Student: Which surface of the tail completion protein does this 63-residue minibinder cover? Here are the sequences we start from.
Target, tail completion protein (possibly one domain of it): MITINPDKYIRKAVYDLLNNIVVSGNIIKCYDARVYGNQNISNYIILANQMKNVDKATKCEYRWNGSIMIEIYTRSSSSRVLLNDIEQAVTDLLTPKISVENYEVIYQNITYVTQLESFTDTENIYRSFLTLELTLN
Starting binder: HLSLKEKVLIYFAMYEIAKEKGDKEGQLEALRSFRDTLSEMPDWEYVRRQKKYAEKAIKELEQ

Here is the predicted structure of the unmutated complex.
């Protein structure tokens, strides 16, 4: 009953770090939900699925193991270069332990899941999927 | 008080505004402030890449 779900604090911490980063002459917006129908946004970050589990050290002590998936989306006639530059920015910003309100970050790791490429008639779509793993006290 | 990340964003936005106006001197001033603010950040690969972007843009405007 006294267990506080860290999900919103994790998303806020990651959002605050990633939103409006400047990469190669682009301001990269970070969104909490998939963007549909907005044709003016070509390059962005999405905070996607979260997973969590709780470990009890004692009845009064909790440790959360959580993860959040981060998707980088680029749509351009250029190349995978912008995707890789945004990925590097995300990696660098999320390599040091982040500050999560109400929690102590004990462990933090970033994992590269995959990169995807798809085509339209006029442009390439590049997507990168990363997972940020956290252990919180 | 503004964090370094916030300063980087503001100076880049000032550069964009100056660019839309065709203000060459404003673009140079904003890009130089952008670059100098990046130099106060940790020496990350991301930061190095953004500094290179800024130097290239400055060089092109000075021609």
């Amino acid at each position: 009953m006294i267990t506080i779900n860290p999900d919103k604090y994790i998303r806020k911490a990651v959002y605050d770090l990633l939103n409006n980063i400047v990469v190669s002459g682009n301001i990269i917006k970070c969104y909490d939900a998939r963007v549909y129908g907005n044709q003016n946004i070509s390059n962005y970050i999405i905070l996607a699925n979260q997973m969590k589990n709780v470990d009890k050290a004692t009845k009064c002590e909790y440790r959360w193991n959580g993860s959040i998936m981060i998707e980088i989306y680029t749509r351009s006639s250029s190349s995978r270069v912008l995707l890789n530059d945004i990925e590097q920015a995300v990696t660098d910003l999320l390599t040091p332990k982040i500050s999560v309100e109400n929690y102590e970050v004990i462990y933090q790791n970033i994992t590269y899941v995959t990169q995807l490429e798809s085509f339209t008639d006029t442009e390439n779509i590049y997507r990168s999927f990363l997972t940020l793993e956290l252990t919180l006290n | 008080h503004l964090s370094l990340k916030e300063k980087v964003l503001i100076y880049f936005a000032m550069y964009e505004i100056a660019k839309e106006k065709g203000d060459k001197e404003g673009q140079l001033e904003a890009l130089r402030s952008f670059r100098d603010t990046l130099s106060e950040m940790p020496d990350w690969e991301y930061v190095r890449r953004q500094k290179k972007y800024a130097e290239k843009a400055i060089k092109e405007l000075e021609q």

Tutor: It covers a patch built from two stretches of the target. One runs from D16 and L17 through N19 and the strand residues N20 to V23, then on to S24, G25 and I27. The other is a helix with N84, D85, Q88, A89, D92 and L93. So the patch has a greasy middle (V22, I27, L93), acidic spots (D85, D92) and exposed backbone around N19 and S24. The binder's helix 1 lies on the first stretch, while helix 3 touches both. All of this is computed: the complexes are modelled, and each mutation's effect on binding is judged by a model's interface score, not by experiment.

Student: The first candidate is W44->R. The binder's W44 sits in the loop before helix 3 and packs against the target's D92 and L93. Does arginine work there?

Tutor: It is far inferior by the score, so the starting design remains the current lead. The model no longer places the binder confidently, which leaves no new contacts to read. Arginine could in principle attract D92, but it probably can't replace tryptophan's broad greasy surface beside L93.

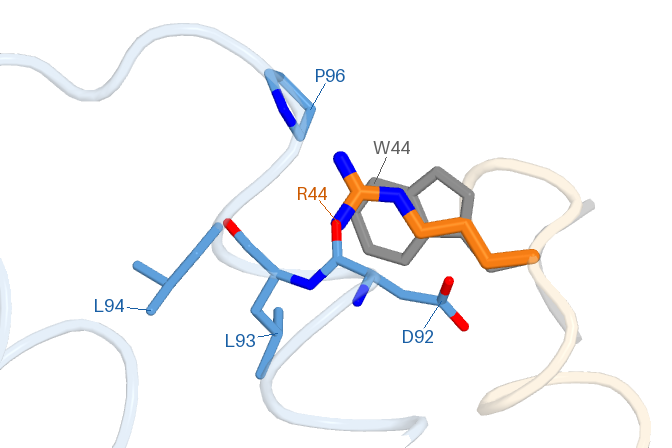
W44->R laid onto the earlier design's pose, with the old side chain gray, the new one orange and target residues D92, L93, L94 and P96 blue. Each close-up shows one of several predicted models, with close polar atoms joined by dashes; the discussion ignores those that don't recur across predictions.

Student: Next is Y53->L. Y53, on the binder's helix 3, rests on the target's S24 and G25. Is a greasy but non-aromatic residue enough?

Tutor: No, this candidate is also far inferior by the score, and the lead is unchanged. Again the predicted placement is lost. Leucine has no flat ring to lay against a small, polar spot like S24 and G25, which may be what is missed.

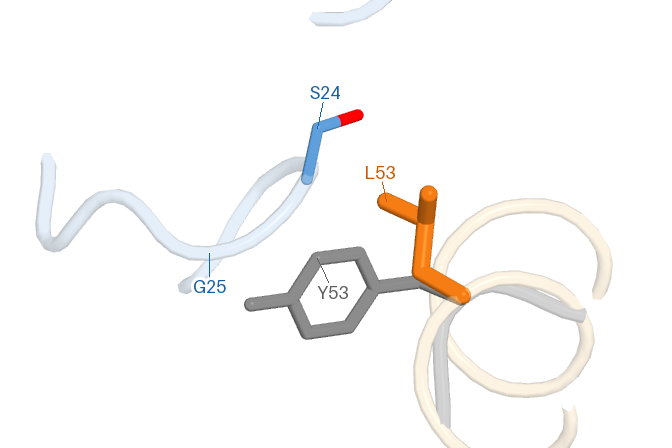
Y53->L laid onto the earlier design's pose, with target residues S24 and G25.

Student: What about V8->A? V8 is on helix 1 and packs against the target's V22.

Tutor: By the score, the trimmed side chain leaves the design far inferior, and V8 stays. No reliable arrangement comes out of the model. Alanine is still nonpolar, so the likely loss is size: there is less side chain to cover V22.

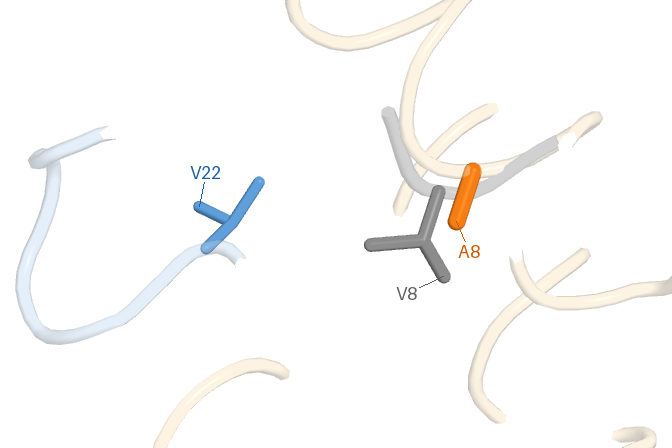
V8->A, with target residue V22.

Student: Then Y46->W. Y46 on helix 3 is busy: its side chain hydrogen-bonds to the backbone of the target's V22 and packs on V22, A89 and D92, while its own backbone bonds to D92. Can a larger aromatic take over?

Tutor: The swap is far inferior by the score, so Y46 is kept. The model has no trustworthy pose to offer. Tryptophan is bulkier and lacks tyrosine's hydroxyl, and either difference could matter here.

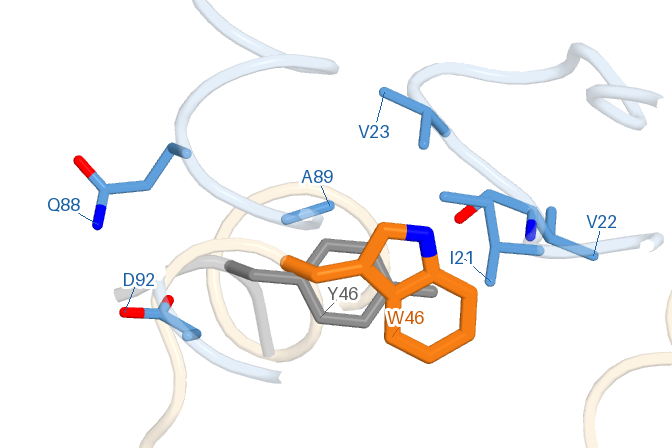
Y46->W laid onto the earlier design's pose, with target residues I21, V22, V23, Q88, A89 and D92.

Student: Back to position 53, now with Y53->W. The tyrosine still touches S24 and G25 in the current lead.

Tutor: This one is superior by the score, and it becomes the current lead. W53 packs on the same two target residues, S24 and G25. The contact list doesn't change, so the gain probably comes from the larger aromatic surface covering them.

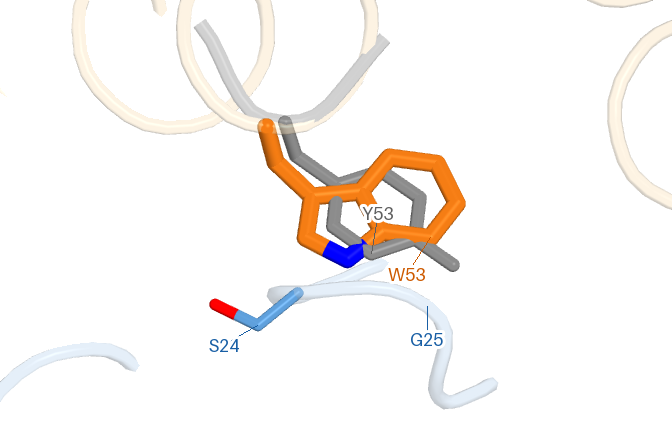
Y53->W, with target residues S24 and G25.

Student: With W53 in place, the next candidate is F12->I. F12 is on helix 1 and packs on the target's V22, G25 and I27. Does it need its ring?

Tutor: By the score the two are about level, so the lead keeps F12. I12 reaches the same three residues. Elsewhere there is some trading: K5 now packs on N20 and Y46 on L93, but W44 loses D92, and Y46 loses its backbone bond to D92. E45 shifts its packing from Q88 to D92. Isoleucine is greasy too, which may be why little is lost.

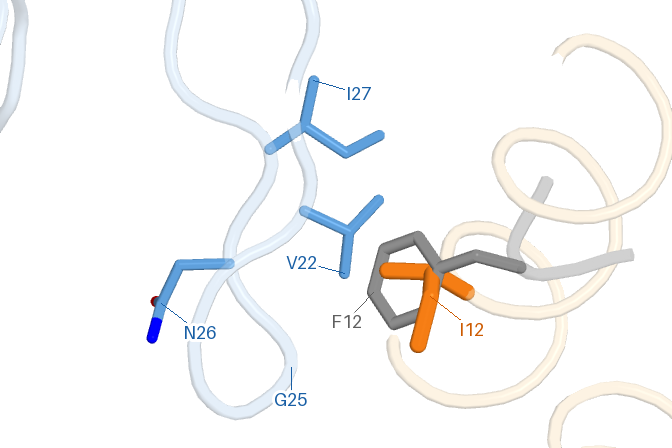
F12->I in the lead carrying W53, with target residues V22, G25, N26 and I27.

Student: Now E45->F. E45 opens helix 3, packs on the target's Q88 and bonds to D92 through its own backbone. Would an aromatic add grip?

Tutor: It is far inferior by the score, and the lead stands. The predicted complex becomes too uncertain to interpret. A large greasy ring is likely a poor match for polar Q88 and charged D92.

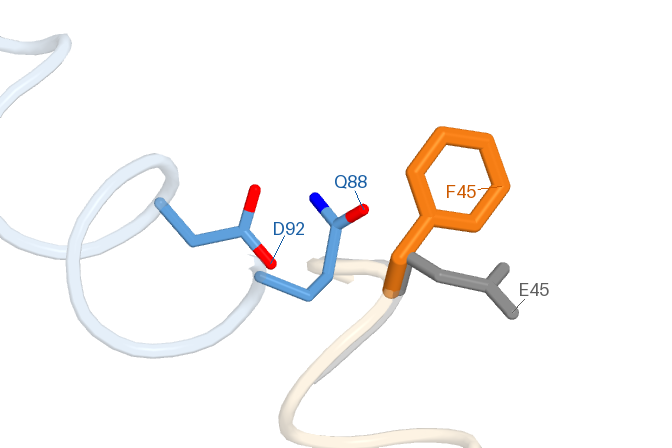
E45->F laid onto the earlier design's pose, with target residues Q88 and D92.

Student: Here is a bolder change, L9->R. L9 sits on helix 1 against the target's N20 and I27.

Tutor: The score puts it far behind the lead, which therefore keeps L9. No dependable contacts remain to describe. The plausible reason is polarity: a charged side chain is costly to bury against a greasy residue such as I27.

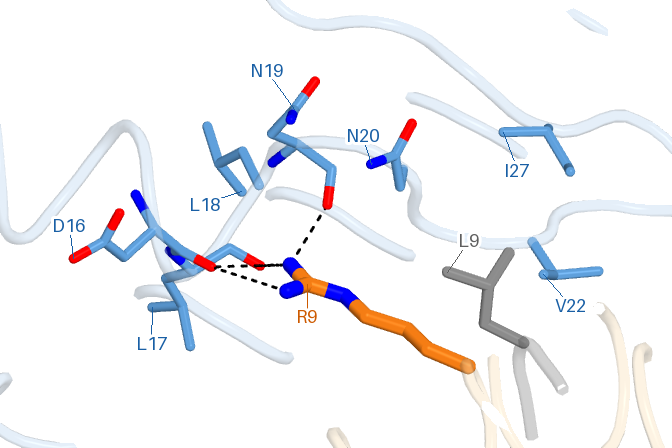
L9->R, with target residues D16, L17, L18, N19, N20, V22 and I27.

Student: K5 comes next, as K5->Q. The lysine is near the start of helix 1, and its side chain hydrogen-bonds to the backbone of the target's N19. Glutamine can hydrogen-bond too, so is that enough?

Tutor: It isn't; the candidate is far inferior by the score, and K5 stays. Here the model does show a contact: Q5 bonds to the backbone of L17 instead of N19. One hydrogen bond has replaced another, so the count doesn't explain the drop. Losing lysine's positive charge, with the acidic D16 in this region, may contribute.

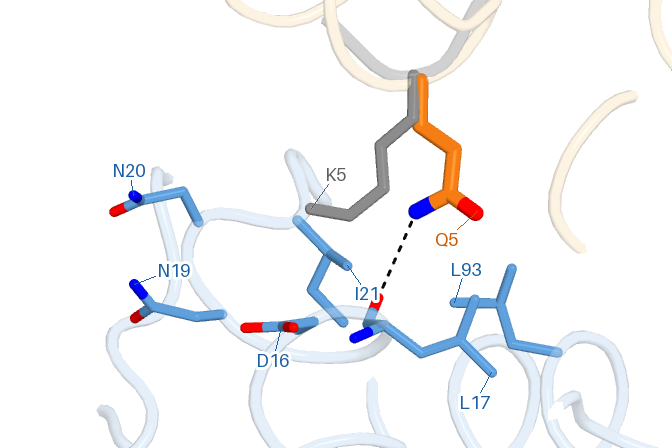
K5->Q, with target residues D16, L17, N19, N20, I21 and L93.

Student: And K5->W, which gives up that bond to N19 for a big aromatic?

Tutor: That is far inferior as well, by the score, with no change of lead. The binding pose can't be predicted with any confidence. Tryptophan has neither lysine's charge nor its long, flexible chain, so it probably can't serve the exposed backbone there.

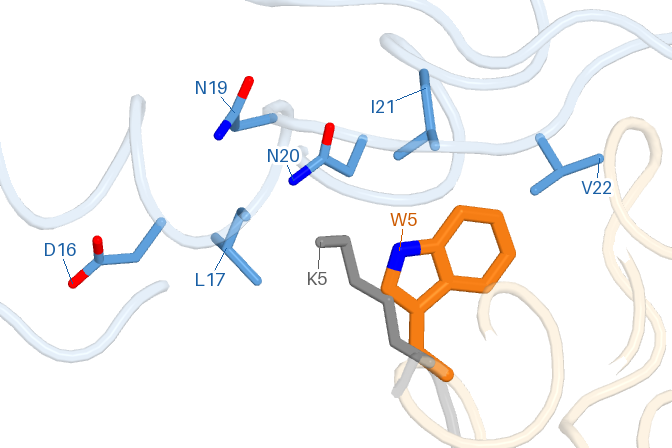
K5->W laid onto the earlier design's pose, with target residues D16, L17, N19, N20, I21 and V22.

Student: Let's return to position 12 with F12->L. The phenylalanine still covers V22, G25 and I27.

Tutor: By the score, leucine is inferior, and F12 is retained. L12 touches the same three target residues, so its own contacts don't explain the drop. Away from the mutation, R49 loses its salt bridge with the target's D85, W44 loses D92, and E45 moves from Q88 to D92; K5 gains N20 and Y46 gains L93. The lost salt bridge is one possible cause.

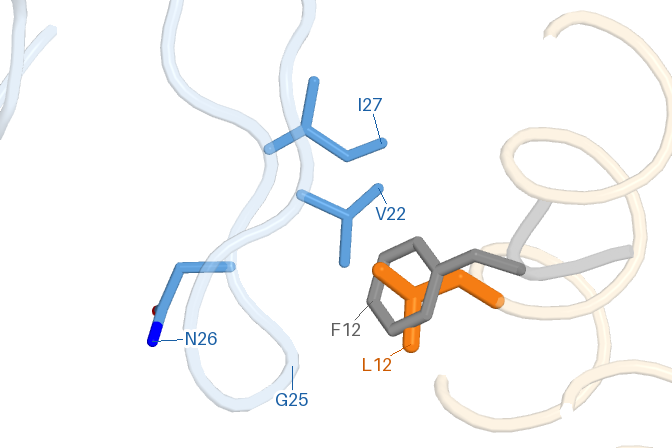
F12->L, with target residues V22, G25, N26 and I27.

Student: Now Q50->N, which shortens a side chain by one carbon. Q50 is on helix 3, packs on the target's V23 and hydrogen-bonds to the backbone of S24.

Tutor: The shorter residue is superior by the score, so the current lead now carries both W53 and N50. N50 bonds to the backbone of V22 as well as S24, though it no longer packs on V23. Around it, K5 adds a bond to the backbone of D16, and Y46 gives up its bond to V22 while gaining contact with L93. Asparagine keeps the amide group at a shorter reach, which seems to suit this backbone.

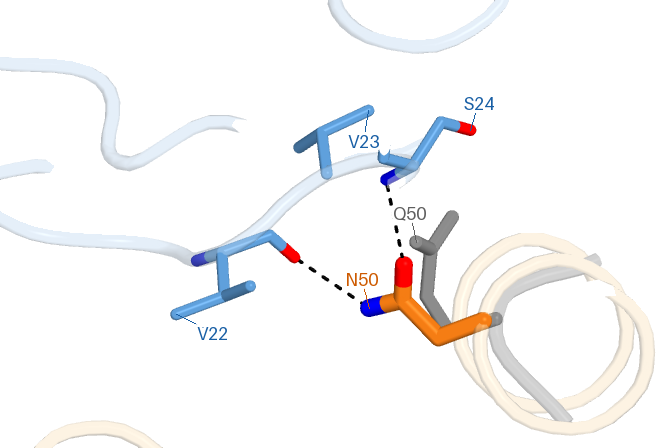
Q50->N, with target residues V22, V23 and S24.

Student: What does K59->A do on that lead? K59 is far along helix 3 and has no steady contact with the target.

Tutor: The score sees practically no difference, and the lead keeps K59. A59 doesn't touch the target either. With nothing there to gain or lose, a neutral result is unsurprising.

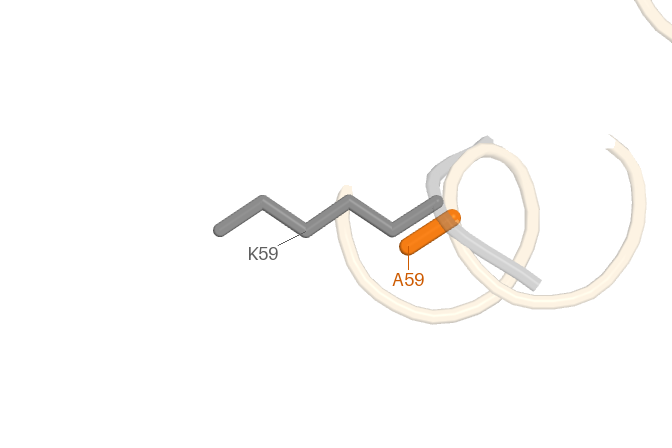
K59->A, with no target residue close enough to be drawn.

Student: Could F12->I be worth another look, now that N50 is present? F12 still packs on V22, G25 and I27.

Tutor: In this background it is inferior by the score, and F12 remains. I12 again meets the same three residues. This time V8 loses V22, W44 loses D92, and E45 trades Q88 for D92, while Y46 gains I21 and a side-chain bond to the backbone of V22. The weaker hold of V8 on V22 may be part of the cost.

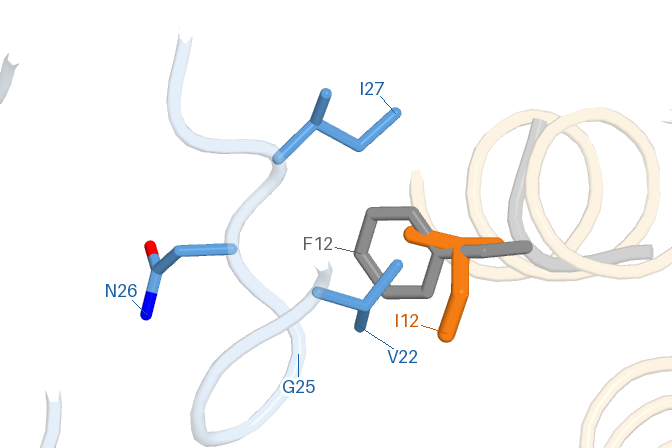
F12->I in the lead carrying W53 and N50, with target residues V22, G25, N26 and I27.

Student: Next, E45->G, which removes the side chain that packs on Q88. E45's backbone also bonds to D92.

Tutor: It is far inferior by the score, so E45 is kept. G45 only grazes D92, and the backbone bond is gone. V8 also loses V22, W44 loses D92 and Y46 loses Q88, despite new contacts from K5 to L17 and from Y46 to I21 and V22. Glycine has no side chain to offer Q88, and that probably accounts for some of the drop.

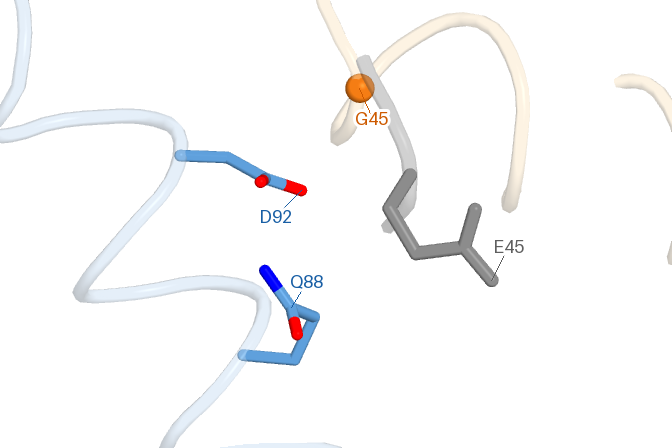
E45->G, with target residues Q88 and D92.

Student: And E16->Q? E16 is on helix 1 and has only a faint contact with the target's I27.

Tutor: The two are about equal by the score, and the lead doesn't change. Q16 is just as faintly in touch with I27, and K5 picks up a bond to the backbone of L17. Removing a charge at the margin of the interface appears to matter little.

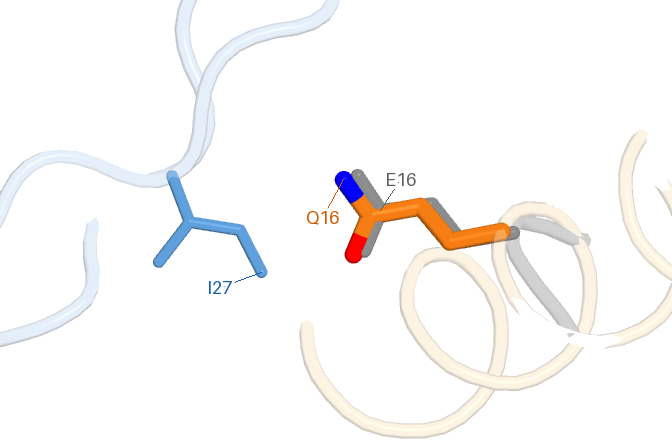
E16->Q, with target residue I27.

Student: So which design finishes as the best?

Tutor: The one with Y53->W and Q50->N, far superior to the starting design by the score.
Final binder: HLSLKEKVLIYFAMYEIAKEKGDKEGQLEALRSFRDTLSEMPDWEYVRRNKKWAEKAIKELEQ

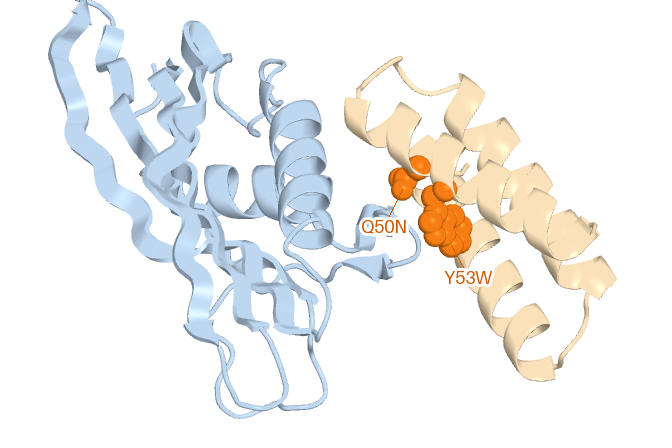
The whole final complex, target pale blue and binder pale orange, with the side chains that differ from the start as orange spheres.

Student: What does this target want from a binder, then?

Tutor: On helix 1, the predictions favor greasy side chains of the right size facing V22 and I27: V8 rather than alanine, L9 rather than arginine. At position 12, phenylalanine is the safest choice. Leucine is inferior, and isoleucine goes from level to inferior once N50 is present, so a result can depend on its background. K5 should stay lysine, since glutamine fails even with a hydrogen bond.

Around helix 3, the predictions favor W44 over arginine near D92 and L93, and Y46 over tryptophan. E45 tolerates neither phenylalanine nor glycine. Position 50 wants a short amide that reaches the backbone of V22 and S24, and position 53 wants a broad aromatic on S24 and G25, with tryptophan ahead of tyrosine and leucine far behind. F34, which packs on V22, and R49, which pairs with D85, look useful but were never varied.

Avoid placing charge in the greasy contacts or trimming them, and expect little from positions at the edge, such as 16 and 59. Matching contacts don't guarantee a matching score, and only an experiment can show whether any of these designs binds.